User: The target is a pyocin activator PrtN family protein from Psychrobacter, possibly one domain of it: MTDTNTESILIERYQYNPLIPLKLVADDYLPEIKWETLKERARKQDLPFPVVIGGSKNRSTYHVNVKSLARWIDKVSADADKDHLSMQA
The starting binder is a nanobody: QVQLVESGGGLVQAGGSLRLSCAASRSDFNLFRMGWYRQAPGKQRELVADIIGRVPRRYADSVKGRFTIARDNAKNTAYLQMNSLKPEDTAVYYCNAKEDWDSPDYLWGQGTQVTVSS

Here is the predicted structure of the unmutated complex.
């Protein structure tokens, strides 16, 4: 049975790469944050998901693990779902 | 403050199509997550589809392959394209939105009726 959960959607969207360039993630999910600000937050680990930082002093690379991204996306959506259910009573 | 306005509901025959729209009353309002829920008479409200940023997150199993969620960030608007409609899709459809990923507050629309006749 094919699971259509968040991780499966993200894997297909990012062409089966388990580490996604942070800029692609930001263009999709955080378009209002400027790239320089996003890099600064990544260096401080001040984003809602872990960022893998590599490369050299003069050319850093930033990637996001697809599983970590999926967990965050589901967490922010689950909170909304719970609030809705409690308001139905 | 900010209001969500749904539109596009109505009466349609089975097999038909409708497109629902959900727009924020302010164009400068940041909508991190937008979603569509529906409630049929005598049933609990259920998630139909939602979208975070530009990426759809989830579709209810009953609508997969028939419904598509999308958004236009320039217009701060989400769309639900509903194809191959069935009588069991009859419900009031509500739009919901979350301003930021860390915001505790949610916005709800007033709902739009979708009625699918046989």
Where do they meet?

Advisor: The nanobody covers the target's helical stretch from Trp72 to Asp81 and the neighboring Asp28 to Glu32, with Arg13, Pro48 and His84 nearby. Numbering is sequential along each chain, not by an antibody scheme. Every structure and outcome here is computed, not measured.

User: What do the swaps I52D and R54E do in the binder's CDR2?

Advisor: They are predicted to impair binding greatly, leaving no reliable pose. Ile52 rests on the target's Tyr29 and Ile73, and Arg54 pairs backbones with its Asp28. Burying a charge or bringing acid near Asp28 could each be costly.

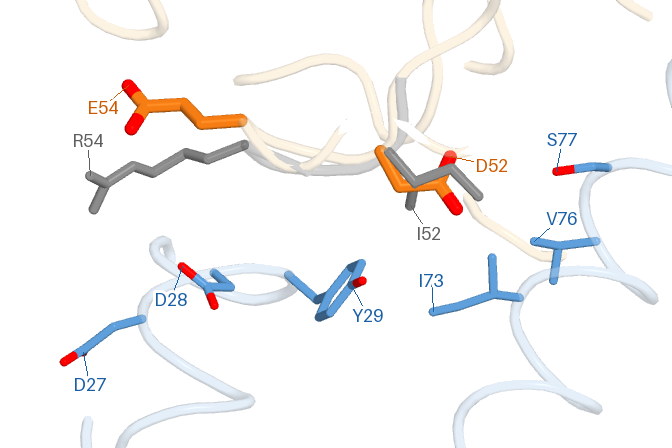
I52D and R54E overlaid on the earlier pose near Asp28, Tyr29 and Ile73, with old side chains gray, new ones orange and target residues blue. Each close-up shows one of several predicted models, with close polar atoms joined by dashes; the text counts only contacts that most of the models share.

User: And R54I alone?

Advisor: It is computed to be unfavorable, with an uncertain pose. It removes a positive charge near the target's Arg13, but branched isoleucine may suit the backbone pairing with Asp28 poorly.

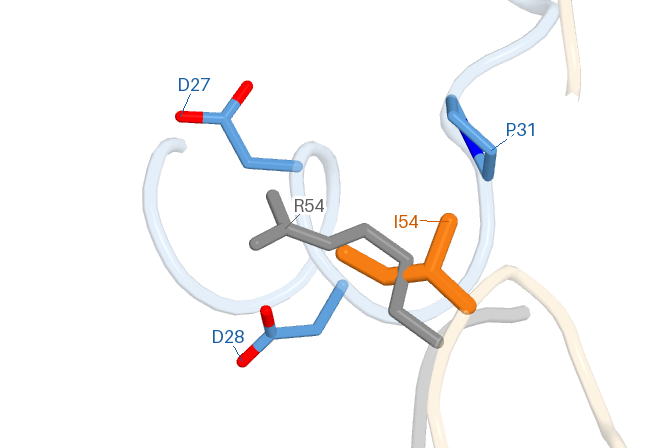
R54I beside the target's Asp27, Asp28 and Pro31.

User: What about K98R with Y106E, in CDR3?

Advisor: The calculation disfavors this candidate and cannot place it confidently. Lys98 only grazes the target's Val76, while Tyr106 lies against Ala80 and hydrogen-bonds to its backbone. Losing that ring may matter, though neither swap is isolated.

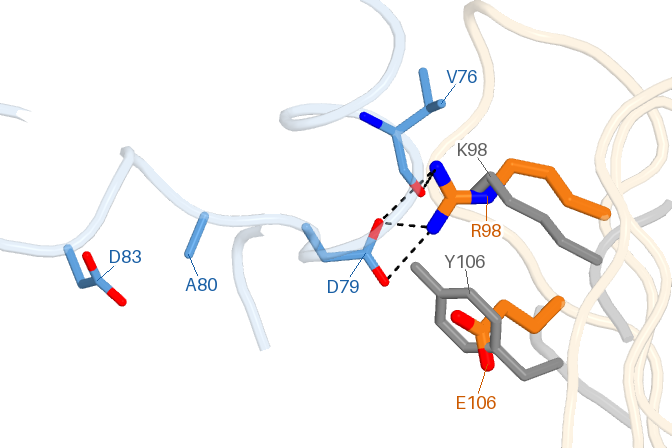
K98R and Y106E near the target's Val76, Asp79, Ala80 and Asp83.

User: How does I52W fare?

Advisor: It is computed to be strongly unfavorable, and no dependable pose emerges. Tryptophan is probably too bulky for the space Ile52 fills against the target's Tyr29 and Ile73.

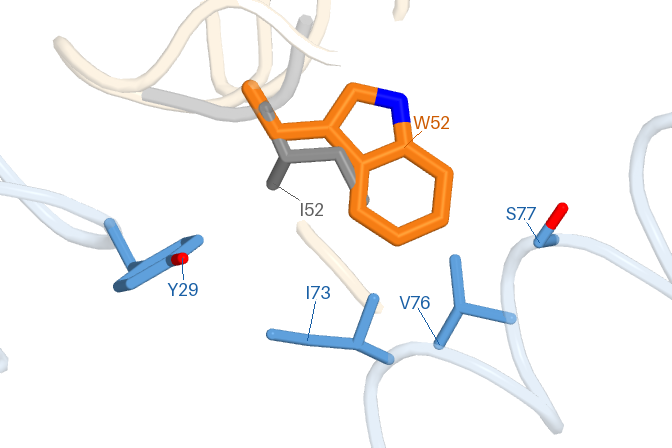
I52W by the target's Tyr29 and Ile73.

User: And I52L?

Advisor: It is predicted to impair binding, and the placement is unclear. Leucine matches isoleucine in size but branches differently, so the target's Tyr29 and Ile73 seem to select for shape as well as hydrophobicity.

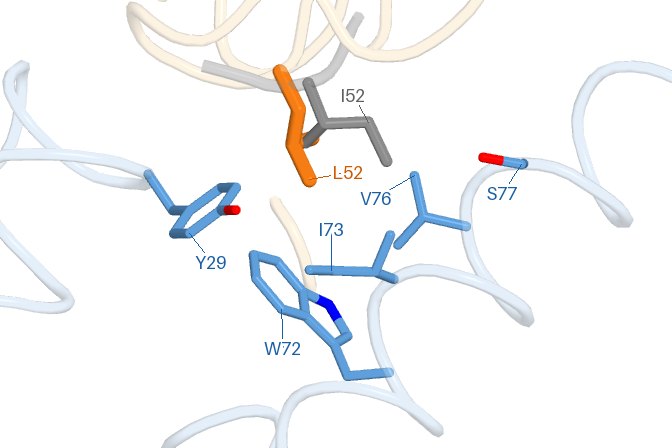
I52L near the target's Tyr29, Trp72 and Ile73.

User: What does N30S do in CDR1?

Advisor: It is computed to be about neutral, so the starting design remains the current lead. Asn30 leans on the target's Glu32, which serine hardly reaches, and the binder's Trp108 leaves the target's His84. Neither contact appears essential.

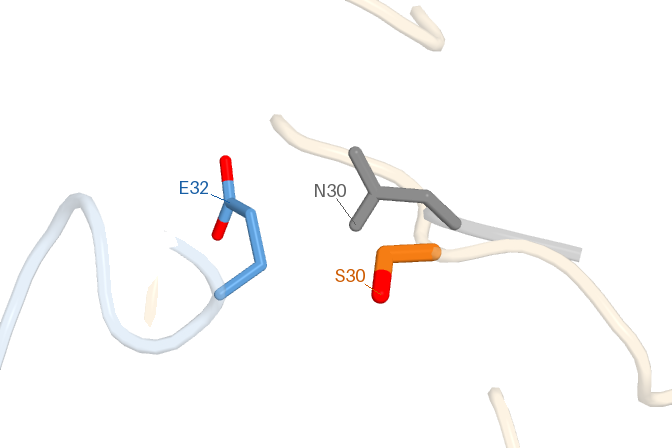
N30S beside the target's Glu32.

User: And F32A?

Advisor: It is favored by the calculation and becomes the current lead. Phe32 sits on the target's Trp72 and Val76, whereas alanine makes no lasting contact. The pose shifts: the binder's Arg33 gains Val76 and Ala80, and its Ile52 gains Trp72, while some CDR2 packing on Arg13 and Ser77 goes. The ring may have obstructed a better fit.

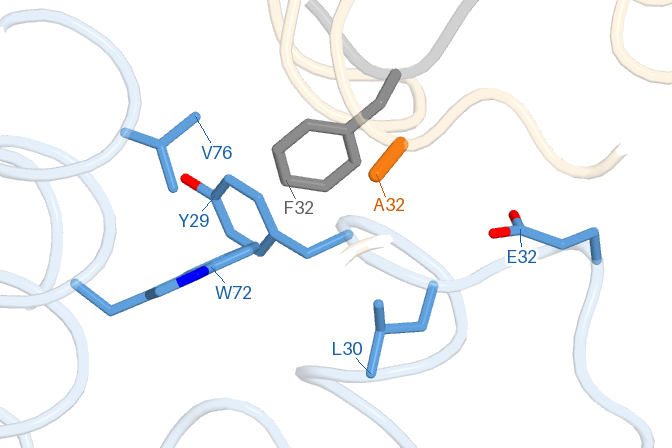
F32A near the target's Trp72 and Val76.

User: What about G53D, V55A and R58S together?

Advisor: They are strongly disfavored by the calculation, with no settled pose. Gly53 skims the target's Asp28, Tyr29 and Pro31, and Val55 packs on Asp28 and Tyr29. Arg58 hydrogen-bonds to the target's Ser77 backbone and forms a salt bridge with Asp81. Crowding, lost packing or lost charge pairing could each contribute.

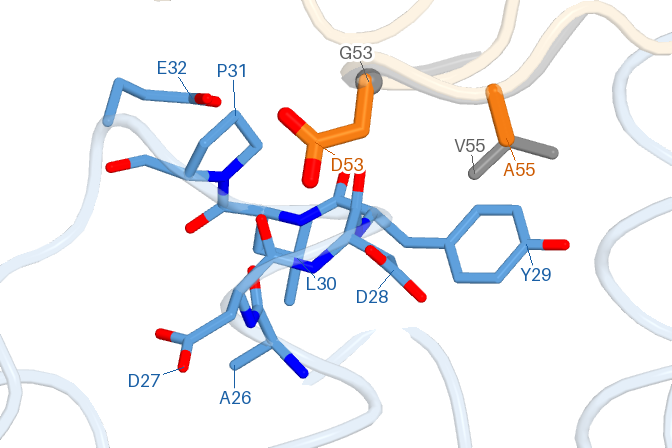
G53D and V55A overlaid on the earlier pose near Asp28, Tyr29 and Pro31.

User: And R33H with R58I?

Advisor: The pair is predicted to impair binding. His33 keeps the target's Val76 but loses Ala80, and Ile58 gives up Ser77 and Asp81. The binder's Arg57 also loses its links to the target's Thr6 and Asp74, so weaker polar anchoring is a plausible cause.

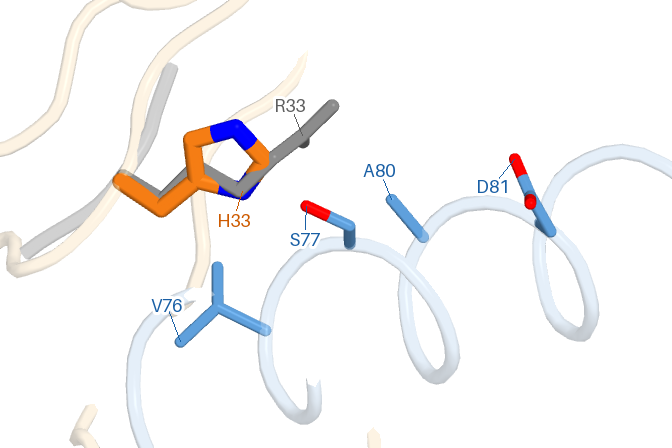
R33H near the target's Val76 and Ala80.

User: How about W101F with Y106R?

Advisor: This candidate is computed to be highly unfavorable and lacks a trustworthy pose. In the current lead, Trp101 touches the target's Pro48, while Tyr106 covers Ala80 and hydrogen-bonds to the Val76 backbone. Both rings change, so the blame cannot be divided.

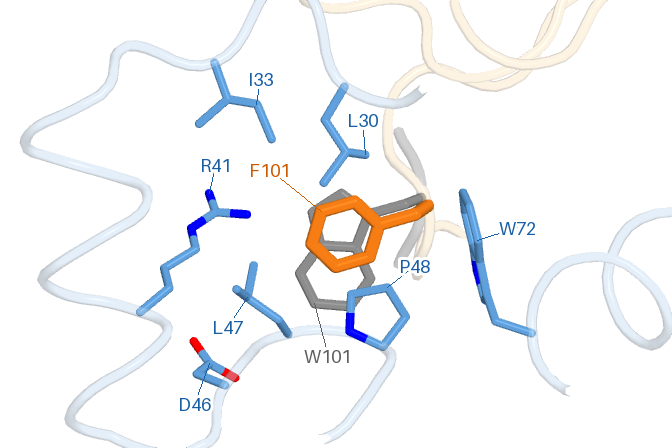
W101F near the target's Ile33, Arg41 and Pro48.

User: And D50N, I52L and V55I?

Advisor: They are predicted to impair binding severely, leaving the pose unresolved. Asp50 only brushes the target's Ser77, but Ile52 and Val55 both pack on its Tyr29. Even conservative swaps may upset that fit, and I52L is already disfavored alone in the starting design.

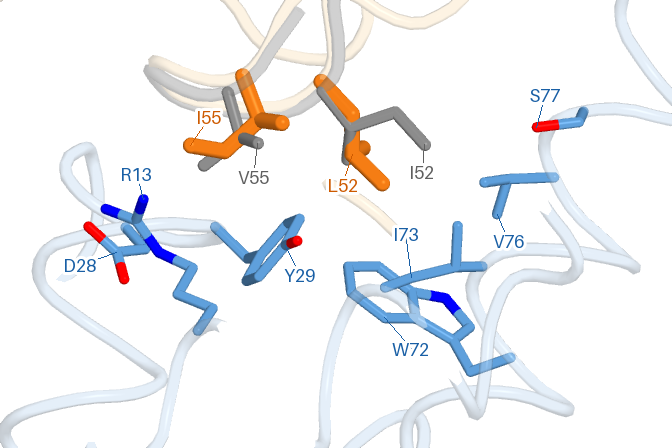
I52L and V55I around the target's Asp28, Tyr29 and Ile73.

User: What does N96D do?

Advisor: The calculation finds essentially no change, and the swap is not kept. Asn96 grazes the target's Ala80; aspartate instead meets His84, to which the binder's Arg45 gains a hydrogen bond. The extra contacts bring no evident benefit.

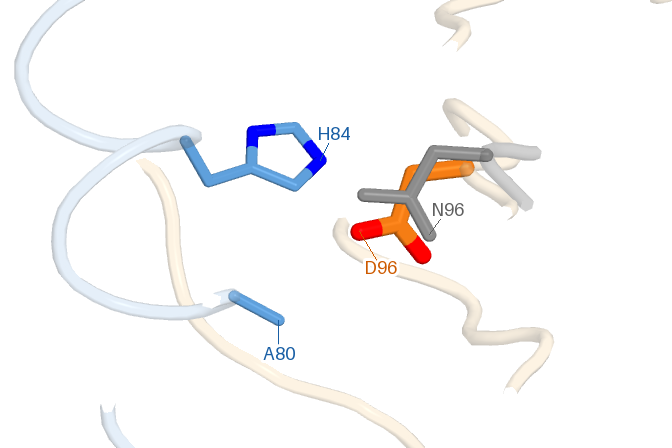
N96D by the target's Ala80 and His84.

User: And I52V, G53L and Y106R?

Advisor: The calculation strongly disfavors them and finds no convincing pose. Valine may underfill the space against the target's Tyr29, Trp72 and Ile73, leucine may crowd where glycine passes Pro31, and arginine removes the ring over Ala80. Their effects are not separable.

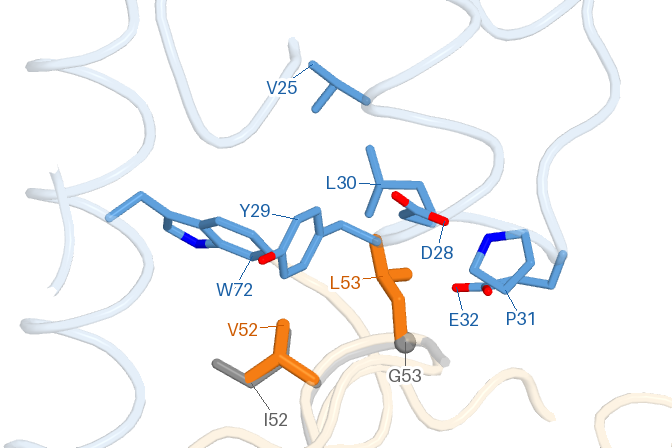
I52V and G53L overlaid on the earlier pose near Tyr29, Pro31 and Trp72.

User: What about Y106K alone?

Advisor: It is computed to be unfavorable. Lysine forms a salt bridge with the target's Asp83 but abandons Ala80 and the Val76 backbone. An exposed ion pair apparently cannot replace tyrosine's packing and hydrogen bond.

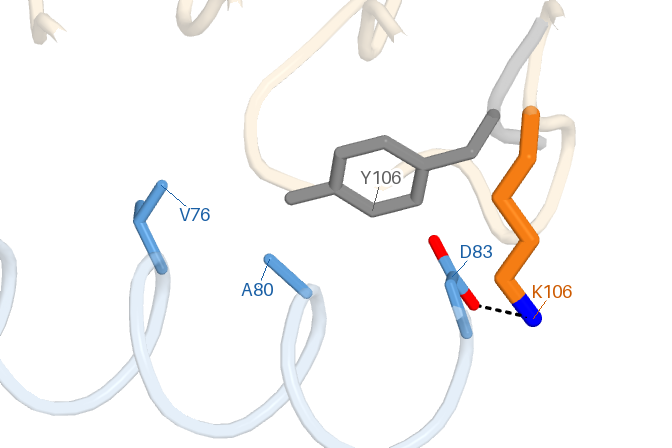
Y106K near the target's Val76, Ala80 and Asp83.

User: And R54H?

Advisor: It is disfavored by the calculation. Histidine keeps the backbone pairing with the target's Asp28 and the contact with Pro31. It lacks the hydrogen bond that Arg54 makes to the Asp27 backbone in the current lead, which may explain the loss.

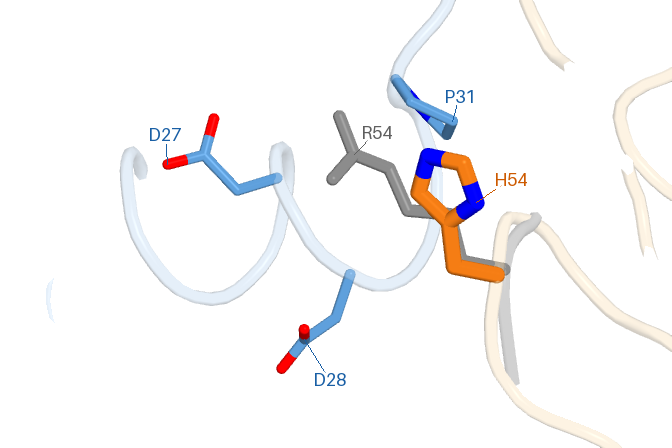
R54H beside the target's Asp27, Asp28 and Pro31.

User: How does R33F fare?

Advisor: It is predicted to impair binding. Like histidine, phenylalanine retains the target's Val76 but misses Ala80, suggesting that reach along this helix matters.

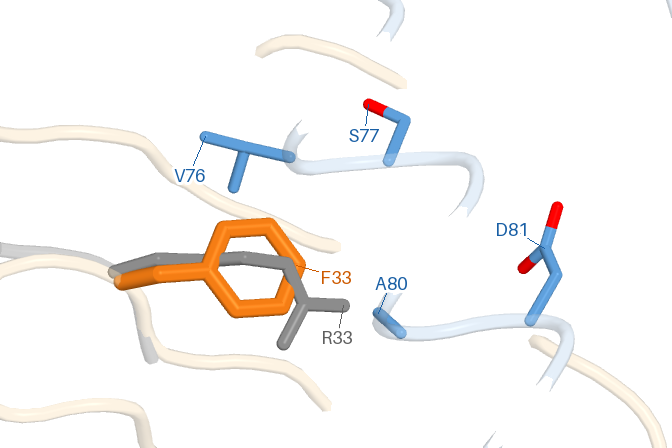
R33F near the target's Val76 and Ala80.

User: What about R54N with D100V?

Advisor: This candidate is predicted to improve binding and becomes the current lead. Asn54 preserves arginine's contacts with the target's Asp27, Asp28 and Pro31. Asp100 has no stable partner, whereas valine nestles against the target's Leu30, Ile33 and Pro48, and the binder's Ala32 now reaches Trp72. Covering that hydrophobic patch is a plausible explanation, though neither swap is tested alone.

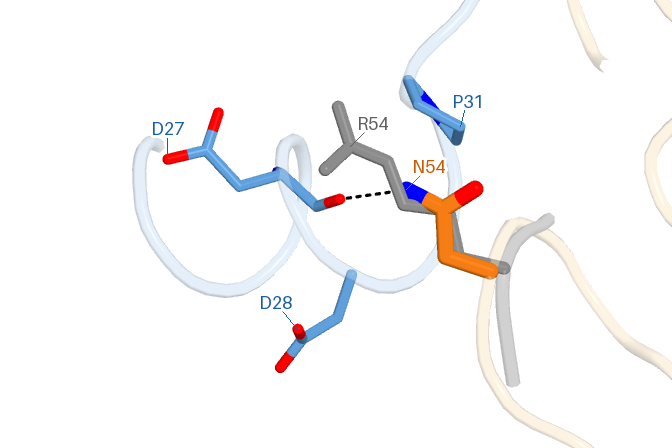
R54N beside the target's Asp27, Asp28 and Pro31.

User: And R33Y, P56T and W101F?

Advisor: Together they are computed to be favorable, and all are carried forward. Tyr33 keeps arginine's hold on the target's Val76 and Ser77 and adds Ala80, which histidine and phenylalanine miss. Phe101 matches tryptophan's contacts with the target's Ile33, Arg41 and Leu47, and position 56 has no steady contact either way. The binder's Tyr37 and Arg58 gain hydrogen bonds to the target's backbone. No single swap can be credited, but W101F is tolerable here, with Tyr106 intact.

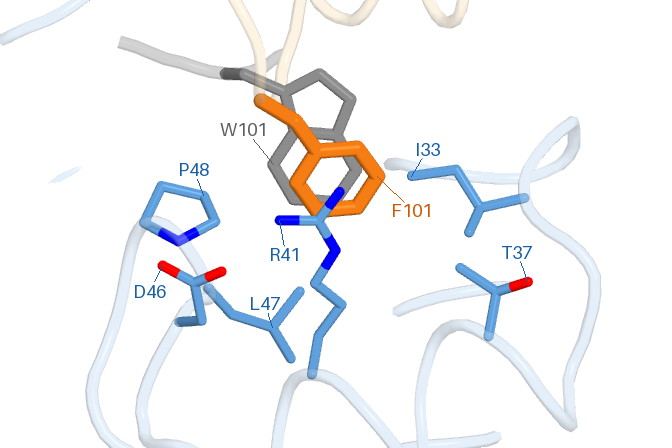
W101F near the target's Ile33, Arg41 and Leu47.

User: Which design is best overall?

Advisor: That candidate, carrying F32A, R33Y, R54N, P56T, D100V and W101F, is computed to be far more favorable than the start, with a confidently modelled interface.
Its sequence is: QVQLVESGGGLVQAGGSLRLSCAASRSDFNLAYMGWYRQAPGKQRELVADIIGNVTRRYADSVKGRFTIARDNAKNTAYLQMNSLKPEDTAVYYCNAKEVFDSPDYLWGQGTQVTVSS

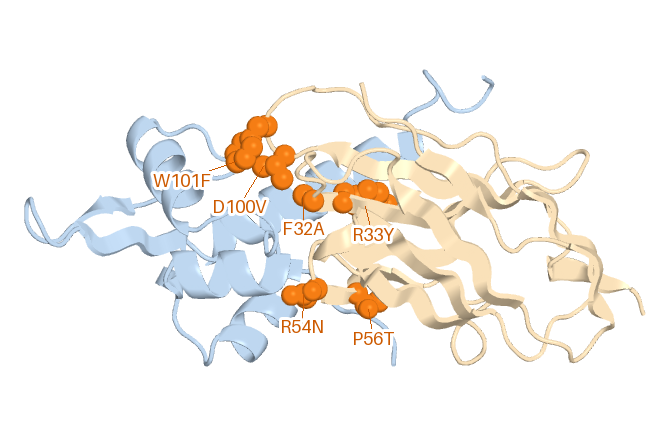
The final complex, with the target pale blue, the binder pale orange and changed side chains as orange spheres.

User: What does this target want from a binder?

Advisor: The predictions favor closely fitted hydrophobic packing with polar anchors around it. In CDR2, that means Ile52 against the target's Tyr29, Trp72 and Ile73, with Gly53 and Val55 alongside, and a residue at 54, such as asparagine, that bonds to the Asp27 and Asp28 backbone. The binder's Arg57 and Arg58 pair with the target's Asp74 and Asp81.

In CDR1, they favor a small residue at 32 and a long one at 33, such as tyrosine, spanning the target's Val76 to Ala80. In CDR3, the best design sets Val100 and Phe101 on the patch around the target's Ile33 and keeps Tyr106 over Val76 and Ala80. The binder's framework Tyr37, Arg45 and Trp108 hold the target's Asp81 to Met87.

They argue against reshaping Ile52, putting isoleucine or histidine at 54, using phenylalanine at 33, or trading Tyr106 for a charge. Swaps at 53, 55 and 58 are disfavored only in combinations, so those cautions are less certain.